# Fitting an antibody to the helices of ribosomal protein bS16

A lysine on a helix near the target's C-terminus is the most distinctive residue of this site. In the starting design, the antibody's light chain lies against it, hydrogen-bonds to it and pairs its charge with an aspartate. The target is small ribosomal subunit protein bS16 from the Microgenomates group, and the binder is an antibody Fv.

Target sequence: MALRIKLSRIGRTNDPKYRIIVAEAKSKRNTKYVDKIGFYDPIPNPHVLTVNSEKLAYWLSKGAQLTEGTSKLLKKHAKATAISA

Starting design: VH: QVQLKESGPGLVAPSQSLSITCTVSGFSLTSYGVHWVRQPPGKGLEWLGVIFSGGTTAYNSALMSRLSINRDNSKSQVFLKLNSLQTDDTAIYYCARGPPYLLFAMDYWGQGTLVTVSA VL: DIQMTQSPASLSASVGETVTITCRASENVYLILAWYQHKQGKSPQLLVYNADYLAEGVPSRFSGSGSGTQFSLKINSLQPEDFGSYYCQHNNKMPFTFGGGTKLEIK

In silico complex, binder last:
């Protein structure tokens, strides 16, 4: 079973918000998921990003793969952390 | 100041088990993952496995039948055990910290400990 | 498992030269690629994470680039302290595998 850690859009038009979810790669339904591991709201300043690092680690240990959208989001957050440190 | 230090047996006989302790300071094992990596003489780095902040482990596929990683959070220690040693398990063994915000890239490493597997 | 292939396996260069080391992944690892330096007698050191972010304290003459399956580490104006071995590693999915390494020798 190939699992992906990906973004799932929620919220209304002009009010985008995202779940970070674990889902099967063959799933044709973007809203179906095995687990939710985070949340991203790009509207506030600063943006709100929460990631359950324990769940992230768990699903990586089960062979889940970060997708392009998730990898870009987490990369952006990591750079901001590095700058402030 | 983040530090990791490996402590191992030095010399071990084939068919026996290897036990190495990584003692960490400057961070909590409940917030960061710890990886194990080895380098055989004249060869490259080989990732062995990781224990994540929640206690979940993952291992190198080729070694997973012989390898286990455990920890004691109260002592800030991570343990590597490798069973059924062969001479090609001779290597310098490292532990390294893997922050989730670096997507578990290894930002701080121990000094390494040489383990020689020889009759 | 994702295989990481580095080239060249070894490289000789003079101080002041610019060198480039490449890393190829057998599957898409998107941006989740790190570079490490390993000097003899020392522990490895993180140079680059997430393909092109420089780790704290790493000189700006180092830079990473690439995405997907093709990645490069570039060292501008090579210094004597840069000799040693360089490794790429992906962290996109388990297991996290290293490339075979590139030994950089200073003439």
């Amino acid at each position: 079973m190939a699992l992906r850690i990906k973004l799932s859009r929620i919220g209304r038009t002009n009010d985008p918000k995202y779940r970070i979810i674990v889902a099967e790669a063959k799933s044709k339904r973007n809203t179906k998921y095995v687990d939710k591991i985070g949340f991203y709201d790009p509207i506030p300043n600063p943006h709100v990003l929460t990631v359950n690092s324990e769940k992230l680690a768990y699903w990586l240990s089960k062979g889940a793969q970060l997708t392009e959208g998730t990898s870009k989001l987490l990369k952006k957050h990591a750079k901001a952390t590095a700058i402030s440190a | 100041q983040v530090q990791l230090k490996e402590s191992g047996p030095g010399l071990v006989a084939p068919s026996q088990s290897l036990s190495i302790t990584c003692t960490v300071s400057g961070f909590s094992l409940t917030s960061y993952g710890v990886h194990w990596v080895r380098q055989p003489p004249g060869k490259g780095l080989e990732w062995l496995g990781v224990i994540f902040s929640g206690g979940t482990t993952a291992y190198n596929s080729a070694l997973m039948s012989r390898l286990s990683i455990n920890r004691d959070n109260s002592k800030s220690q991570v343990f590597l055990k490798l069973n059924s040693l062969q001479t090609d398990d001779t290597a310098i063994y490292y532990c390294a910290r893997g922050p989730p915000y670096l997507l578990f890239a290894m930002d701080y490493w121990g000094q390494g400990t040489l383990v020689t597997v020889s009759a | 498992d994702i295989q990481m292939t580095q080239s060249p396996a070894s490289l000789s260069a003079s101080v002041g030269e610019t060198v480039t080391i490449t890393c190829r992944a057998s599957e898409n690892v998107y941006l989740i690629l790190a570079w490490y330096q390993h000097k003899q007698g020392k522990s490895p050191q993180l140079l680059v994470y997430n393909a092109d972010y420089l780790a704290e304290g790493v000189p700006s003459r180092f830079s990473g680039s690439g995405s997907g399956t093709q990645f490069s580490l570039k060292i501008n104006s090579l210094q004597p302290e840069d000799f040693g071995s360089y490794y790429c590693q992906h962290n996109n999915k388990m297991p996290f595998t290293f490339g075979g390494g590139t030994k950089l020798e200073i003439k």

Every structure and outcome here is computed, so each is a model's estimate of binding and none is a measurement. Numbering runs sequentially along each chain and follows no antibody scheme. Binder residues are marked heavy or light, and each candidate is made from, and compared with, the best design so far, called the parent.

The lysine is target K75. The light chain also covers the target stretch from Q65 to S71, while the heavy chain meets a helix bearing target A57, Y58, L60 and S61.

## The CDR-L1 and CDR-H2 flanks

The first candidate changes G to S at heavy position 54 and I to N at light position 32, and it is far less likely to bind, by the model. In the parent, heavy G54 only grazes target E54, while light I32 rests against target L66 and S71. The candidate has no reliable placement on the target. Asparagine is a poor partner for leucine, and serine restricts a backbone more than glycine does, so either change could be responsible.

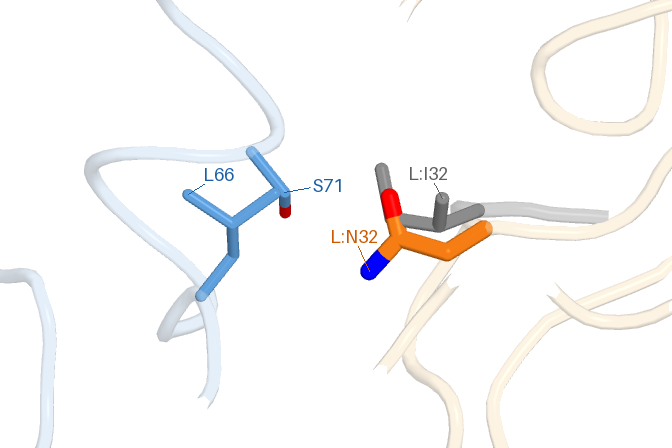
I to N at light 32, laid onto the parent's pose beside target L66 and S71, with the old side chain gray, the new one orange and target residues blue. Each close-up shows one of several predicted models, with close polar atoms joined by dashes; the text counts only contacts that most of the models share.

With Y to G at light position 30, predicted affinity rises. The CDR-L1 tyrosine lies across target L66, T67 and E68, whereas glycine only brushes E68 and S71. Light N28 now hydrogen-bonds to target E68, and the backbone of light L31 to target S71, although light I32 loses its packing against target L66 and light N92 its packing against target Q65. Removing the ring plausibly lets the loop settle into a better polar fit. This candidate becomes the parent.

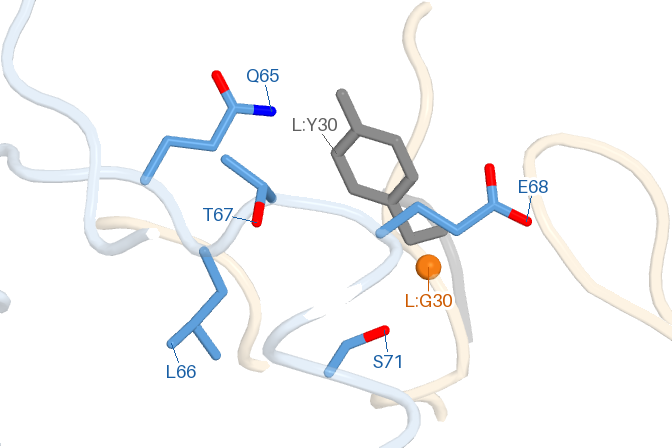
Y to G at light 30, with target Q65, L66, T67, E68 and S71.

Pairing G to K at heavy position 54 with K to A at light position 93 is disfavored by the calculation. The new lysine reaches target E54 but forms no salt bridge, despite the opposite charges. In CDR-L3, alanine keeps the contact with target Q65. These contacts do not explain the decline, and the parent stays.

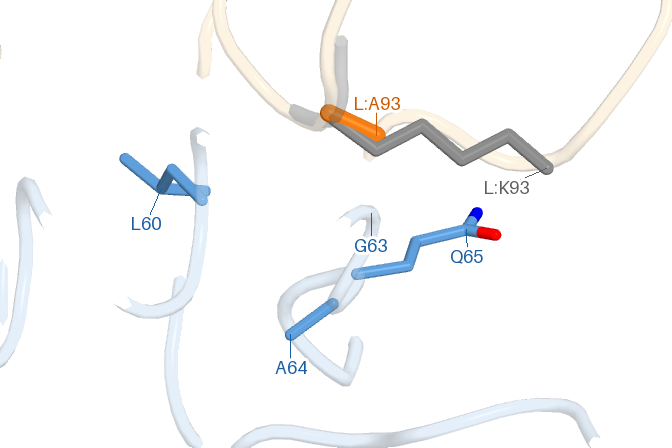
K to A at light 93, with target L60, G63, A64 and Q65.

## CDR-H3 and the surrounding loops

Changing F to D at heavy position 104 makes predicted affinity fall steeply. The CDR-H3 phenylalanine sits against target L56, A57 and L60, and with aspartate the model finds no convincing complex. A small charged group is probably a costly substitute for a ring in such nonpolar surroundings, whether that ring mainly serves the interface or the shape of its own loop.

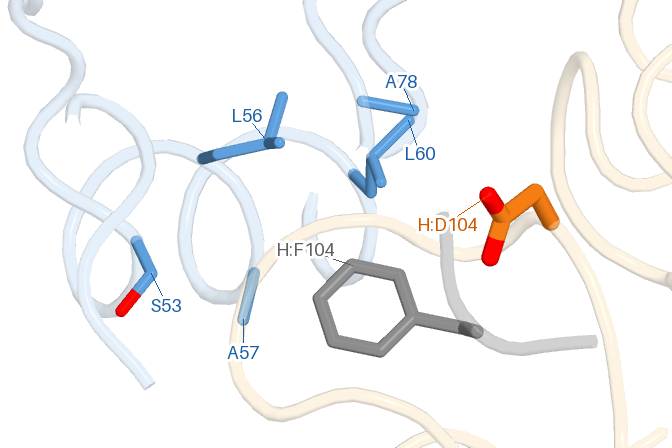
F to D at heavy 104, laid onto the parent's pose near target L56, A57 and L60.

A candidate with N to Y at light position 28 and N to R at light position 91 is expected to be a weaker binder. The tyrosine keeps the backbone hydrogen bond to target Q65, but merely leans on target E68, where asparagine makes a hydrogen bond. Light 91 goes from glancing contact with target L66 to no lasting contact. Hydrogen bonds from light N50 to target K75 and from light N92 to target Q65 also disappear. The thinner polar network may account for the result, though neither change is isolated.

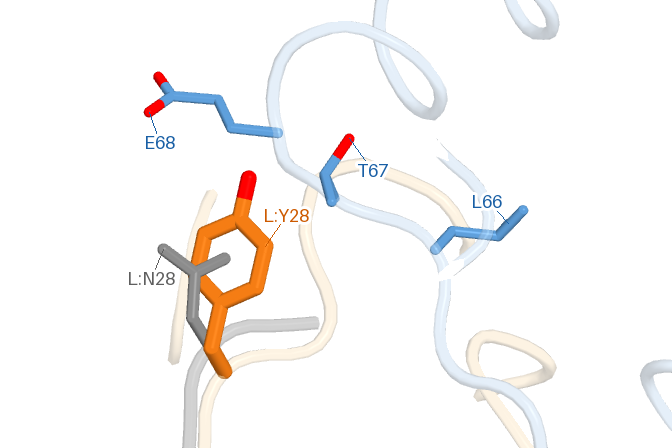
N to Y at light 28, with target L66, T67 and E68.

With S to F at heavy position 31 and N to L at light position 28, the antibody is less likely to bind, by the model. In CDR-H1, phenylalanine reaches target A85, where serine has no steady partner. Leucine preserves the backbone bond to target Q65, but its side chain cannot hydrogen-bond to target E68, and light N50 again loses its bond to target K75. Both replacements of light N28 thus suggest that its amide is useful, with the caveat that each comes with another change.

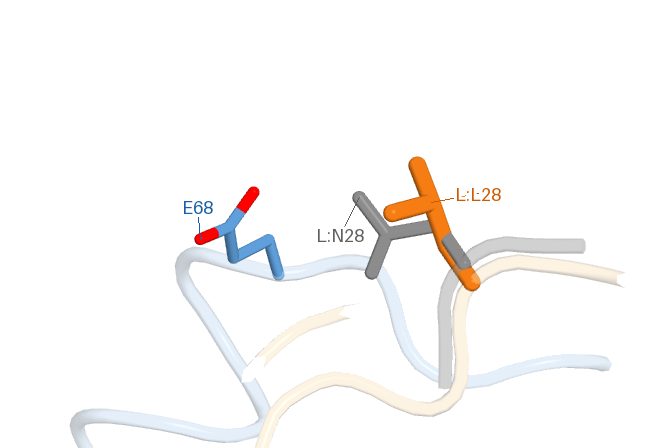
N to L at light 28, beside target E68.

T to I at heavy position 56 leaves predicted affinity about level. Both branched side chains rest on target Y58, while heavy F104 slips away from target A57. This CDR-H2 position seems neither to need the hydroxyl nor to profit from extra hydrocarbon, and the threonine stays.

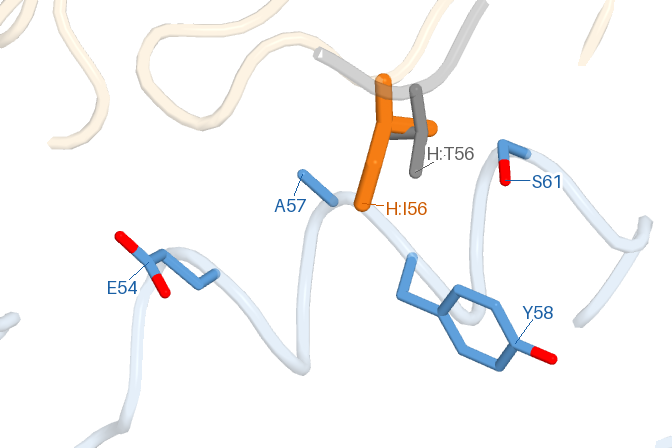
T to I at heavy 56, with target E54, A57, Y58 and S61.

Together, F to M at heavy position 104 and Y to R at light position 53 are strongly disfavored by the calculation. No dependable pose emerges, so only the old contacts offer clues. Methionine replaces the rigid ring beside target L56, A57 and L60 with a flexible chain. Light Y53 lies along target K75 and hydrogen-bonds to its backbone, and arginine there would bring like charges together. Either could do the damage.

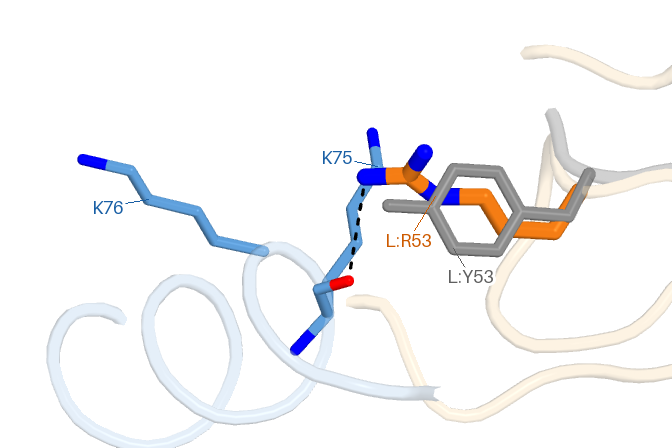
Y to R at light 53, with target K75 and K76.

The candidate carrying L to I at heavy position 102 and F to W at heavy position 104 is expected to be a stronger binder. The contacts do not show why. Heavy 102 has no steady hold on the target before or after, and tryptophan gives up the packing against target L56, A57 and L60 without a lasting replacement. One inference that fits every residue tried at heavy 104 is that a large aromatic ring supports the shape of CDR-H3, but the isoleucine could also be the source of the gain. Both changes pass into the new parent.

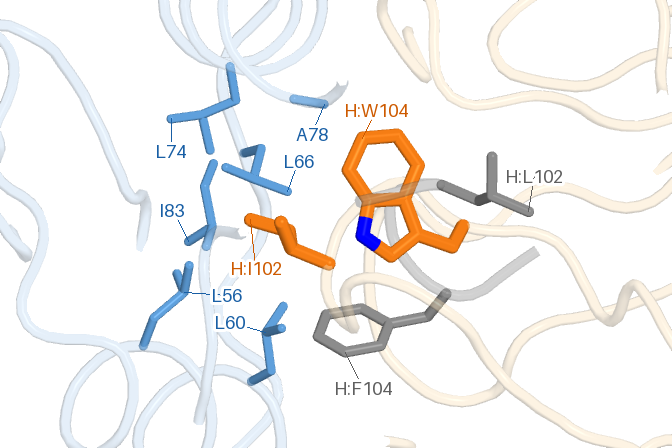
F to W at heavy 104 and L to I at heavy 102, with the old binder laid onto the new pose near target L56, L60, L66 and L74.

## The loops facing target E68 and E54

When G to Y at light position 30 is combined with K to A at light position 93, predicted affinity falls sharply. The parent's glycine skims target E68 and S71, and its lysine lies against target Q65. The candidate cannot be placed with confidence. Restoring the ring may crowd CDR-L1, but this pair alone cannot divide the blame.

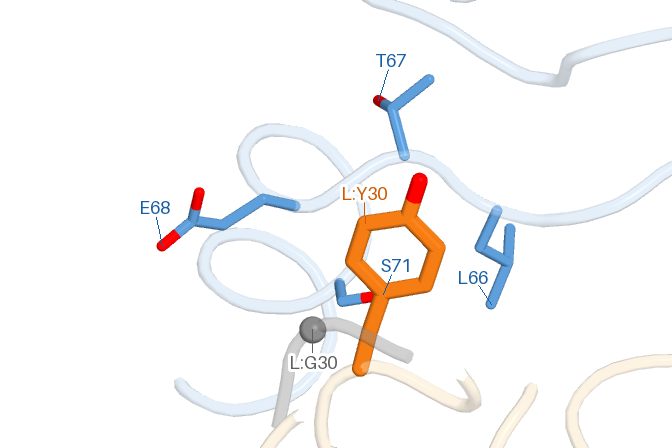
G to Y at light 30, with target L66, T67, E68 and S71.

On its own, G to K at heavy position 54 makes the antibody much less likely to bind, by the model. Glycine has no steady target contact in this parent, and lysine adds one with target E54. An added contact is evidently no guarantee of a better design. CDR-H2 may need glycine's backbone freedom, or may lack room for a side chain.

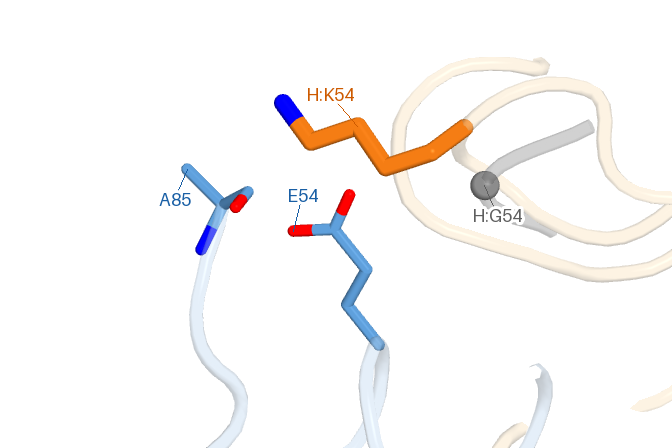
G to K at heavy 54, with target E54 and A85.

G to Y at light position 30, now alone, is expected to give a weaker binder. The ring regains target L66, T67 and E68, but the hydrogen bonds from light N28 to target E68 and from light L31 to target S71 vanish. This mirrors the earlier removal and supports the idea that those bonds are worth more than the ring's packing. The loss is milder than with alanine also at light 93, which suggests that the lysine there helps in that setting.

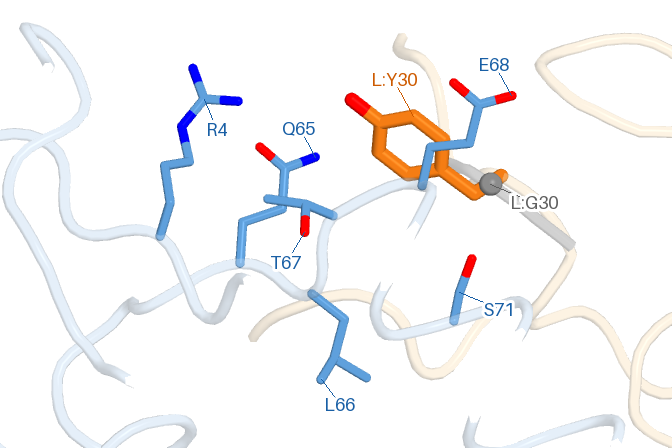
G to Y at light 30, with target R4, Q65, L66, T67, E68 and S71.

## The helices bearing target K75 and A57

N to W at light position 50 is neither favored nor disfavored by the calculation. This CDR-L2 residue keeps its packing and backbone hydrogen bond with target K75, and the indole spreads onto target S71, L74 and A78. Heavy Y101 also picks up target V51. The broader contact brings no clear benefit, perhaps because fitting the ring has its own cost, and the change is not kept.

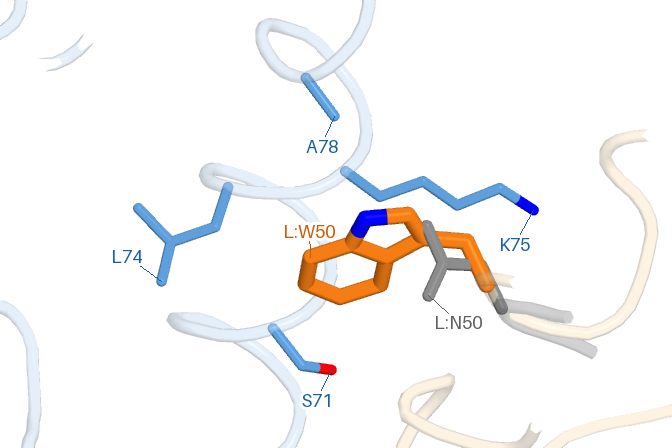
N to W at light 50, with target S71, L74, K75 and A78.

After Y to D at light position 53 and K to A at light position 93, predicted affinity is essentially unchanged. Aspartate exchanges the tyrosine's packing on target K75 for a salt bridge, alanine still touches target Q65, and heavy P100 gains contact with target S53. A lysine offers both a hydrocarbon stem and a charged tip, so a ring and an acid may be comparable partners, although the two changes could also offset each other. The parent is retained.

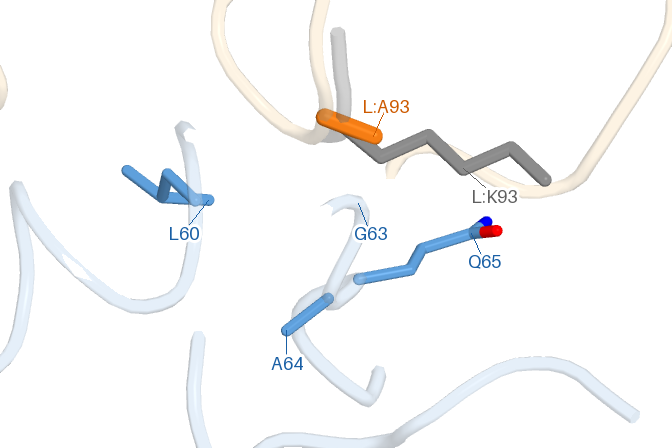
K to A at light 93, beside target L60, G63, A64 and Q65.

G to R at heavy position 54 is expected to produce a far weaker binder. Unlike glycine, arginine lies against target E54, but it forms no salt bridge. Light M94 also gains contact with target S61. As with lysine, the contacts leave the loss unexplained, and giving up glycine is the likeliest common cause.

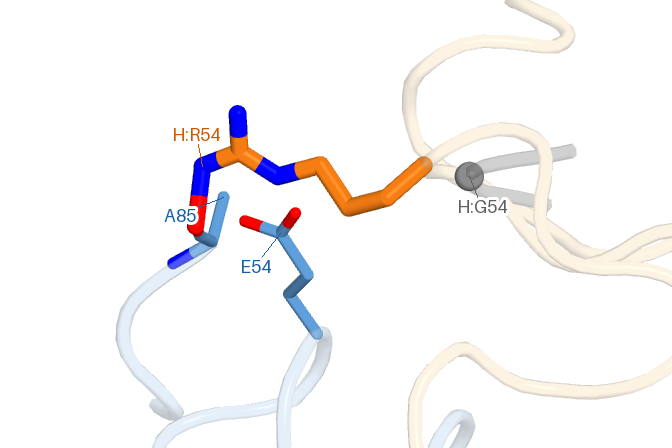
G to R at heavy 54, with target E54 and A85.

A candidate with F to M at heavy position 52 and A to Y at heavy position 58 is heavily disfavored by the calculation. Methionine keeps the contact with target A57. Where alanine touches only target S61, tyrosine also covers target A57 and Y58 and hydrogen-bonds to the latter's backbone. Heavy T56 and light E27 gain hydrogen bonds to target E54 and Q65 respectively, and heavy L103 meets target L56. However, light N28 and N92 lose their bonds to target Q65, and light N92 loses its backbone pairing with target L66. Added bulk on the heavy side may tilt the Fv and loosen the light side, though neither change is tested alone.

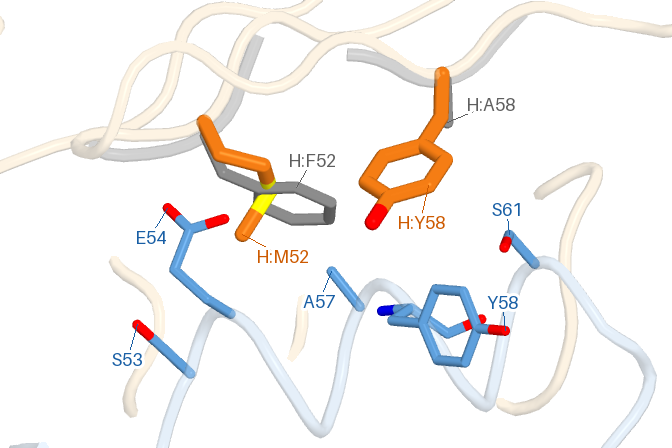
A to Y at heavy 58 and F to M at heavy 52, with the old binder laid onto the new pose near target E54, A57, Y58 and S61.

## The whole interface

The best design overall carries Y to G at light position 30, L to I at heavy position 102 and F to W at heavy position 104. It is expected to be a much stronger binder than the start, and its interface is modelled with moderate confidence.

Final design: VH: QVQLKESGPGLVAPSQSLSITCTVSGFSLTSYGVHWVRQPPGKGLEWLGVIFSGGTTAYNSALMSRLSINRDNSKSQVFLKLNSLQTDDTAIYYCARGPPYILWAMDYWGQGTLVTVSA VL: DIQMTQSPASLSASVGETVTITCRASENVGLILAWYQHKQGKSPQLLVYNADYLAEGVPSRFSGSGSGTQFSLKINSLQPEDFGSYYCQHNNKMPFTFGGGTKLEIK

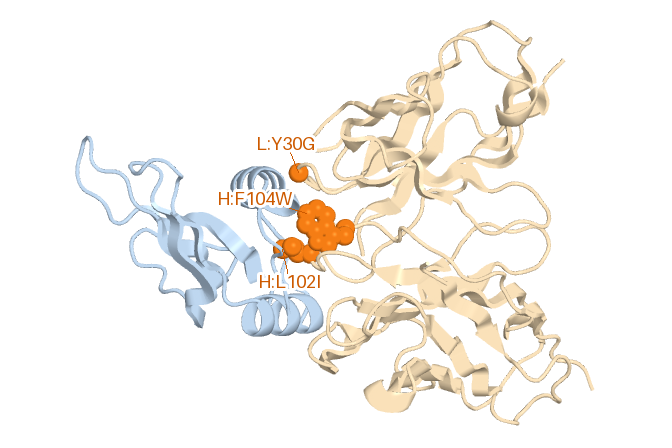
The final complex, with the target pale blue, the binder pale orange and the side chains that differ from the start as orange spheres.

The predictions favor a binder whose light chain makes close polar contact from target Q65 to K75. Asparagines suit light 28, which bonds to target Q65 and E68, and light 92, which bonds to target Q65 and the backbone of L66. Glycine at light 30 appears to make room for this fit, while nonpolar light L31 and I32 supply packing. Target K75 is met by light N50, the acidic D52 and Y53, and light Y49 engages target K79.

On the heavy chain, the favored design sets F52 and T56 against target A57, a small A58 against target S61, and L103 against target L74 and K75. The model prefers glycine at heavy 54 and an aromatic ring at heavy 104, best as tryptophan alongside isoleucine at heavy 102, although none of these three steadily touches the target. The predictions argue against long basic side chains at heavy 54, aspartate at heavy 104, tyrosine at light 30, and extra packing that comes at the expense of the light chain's hydrogen bonds.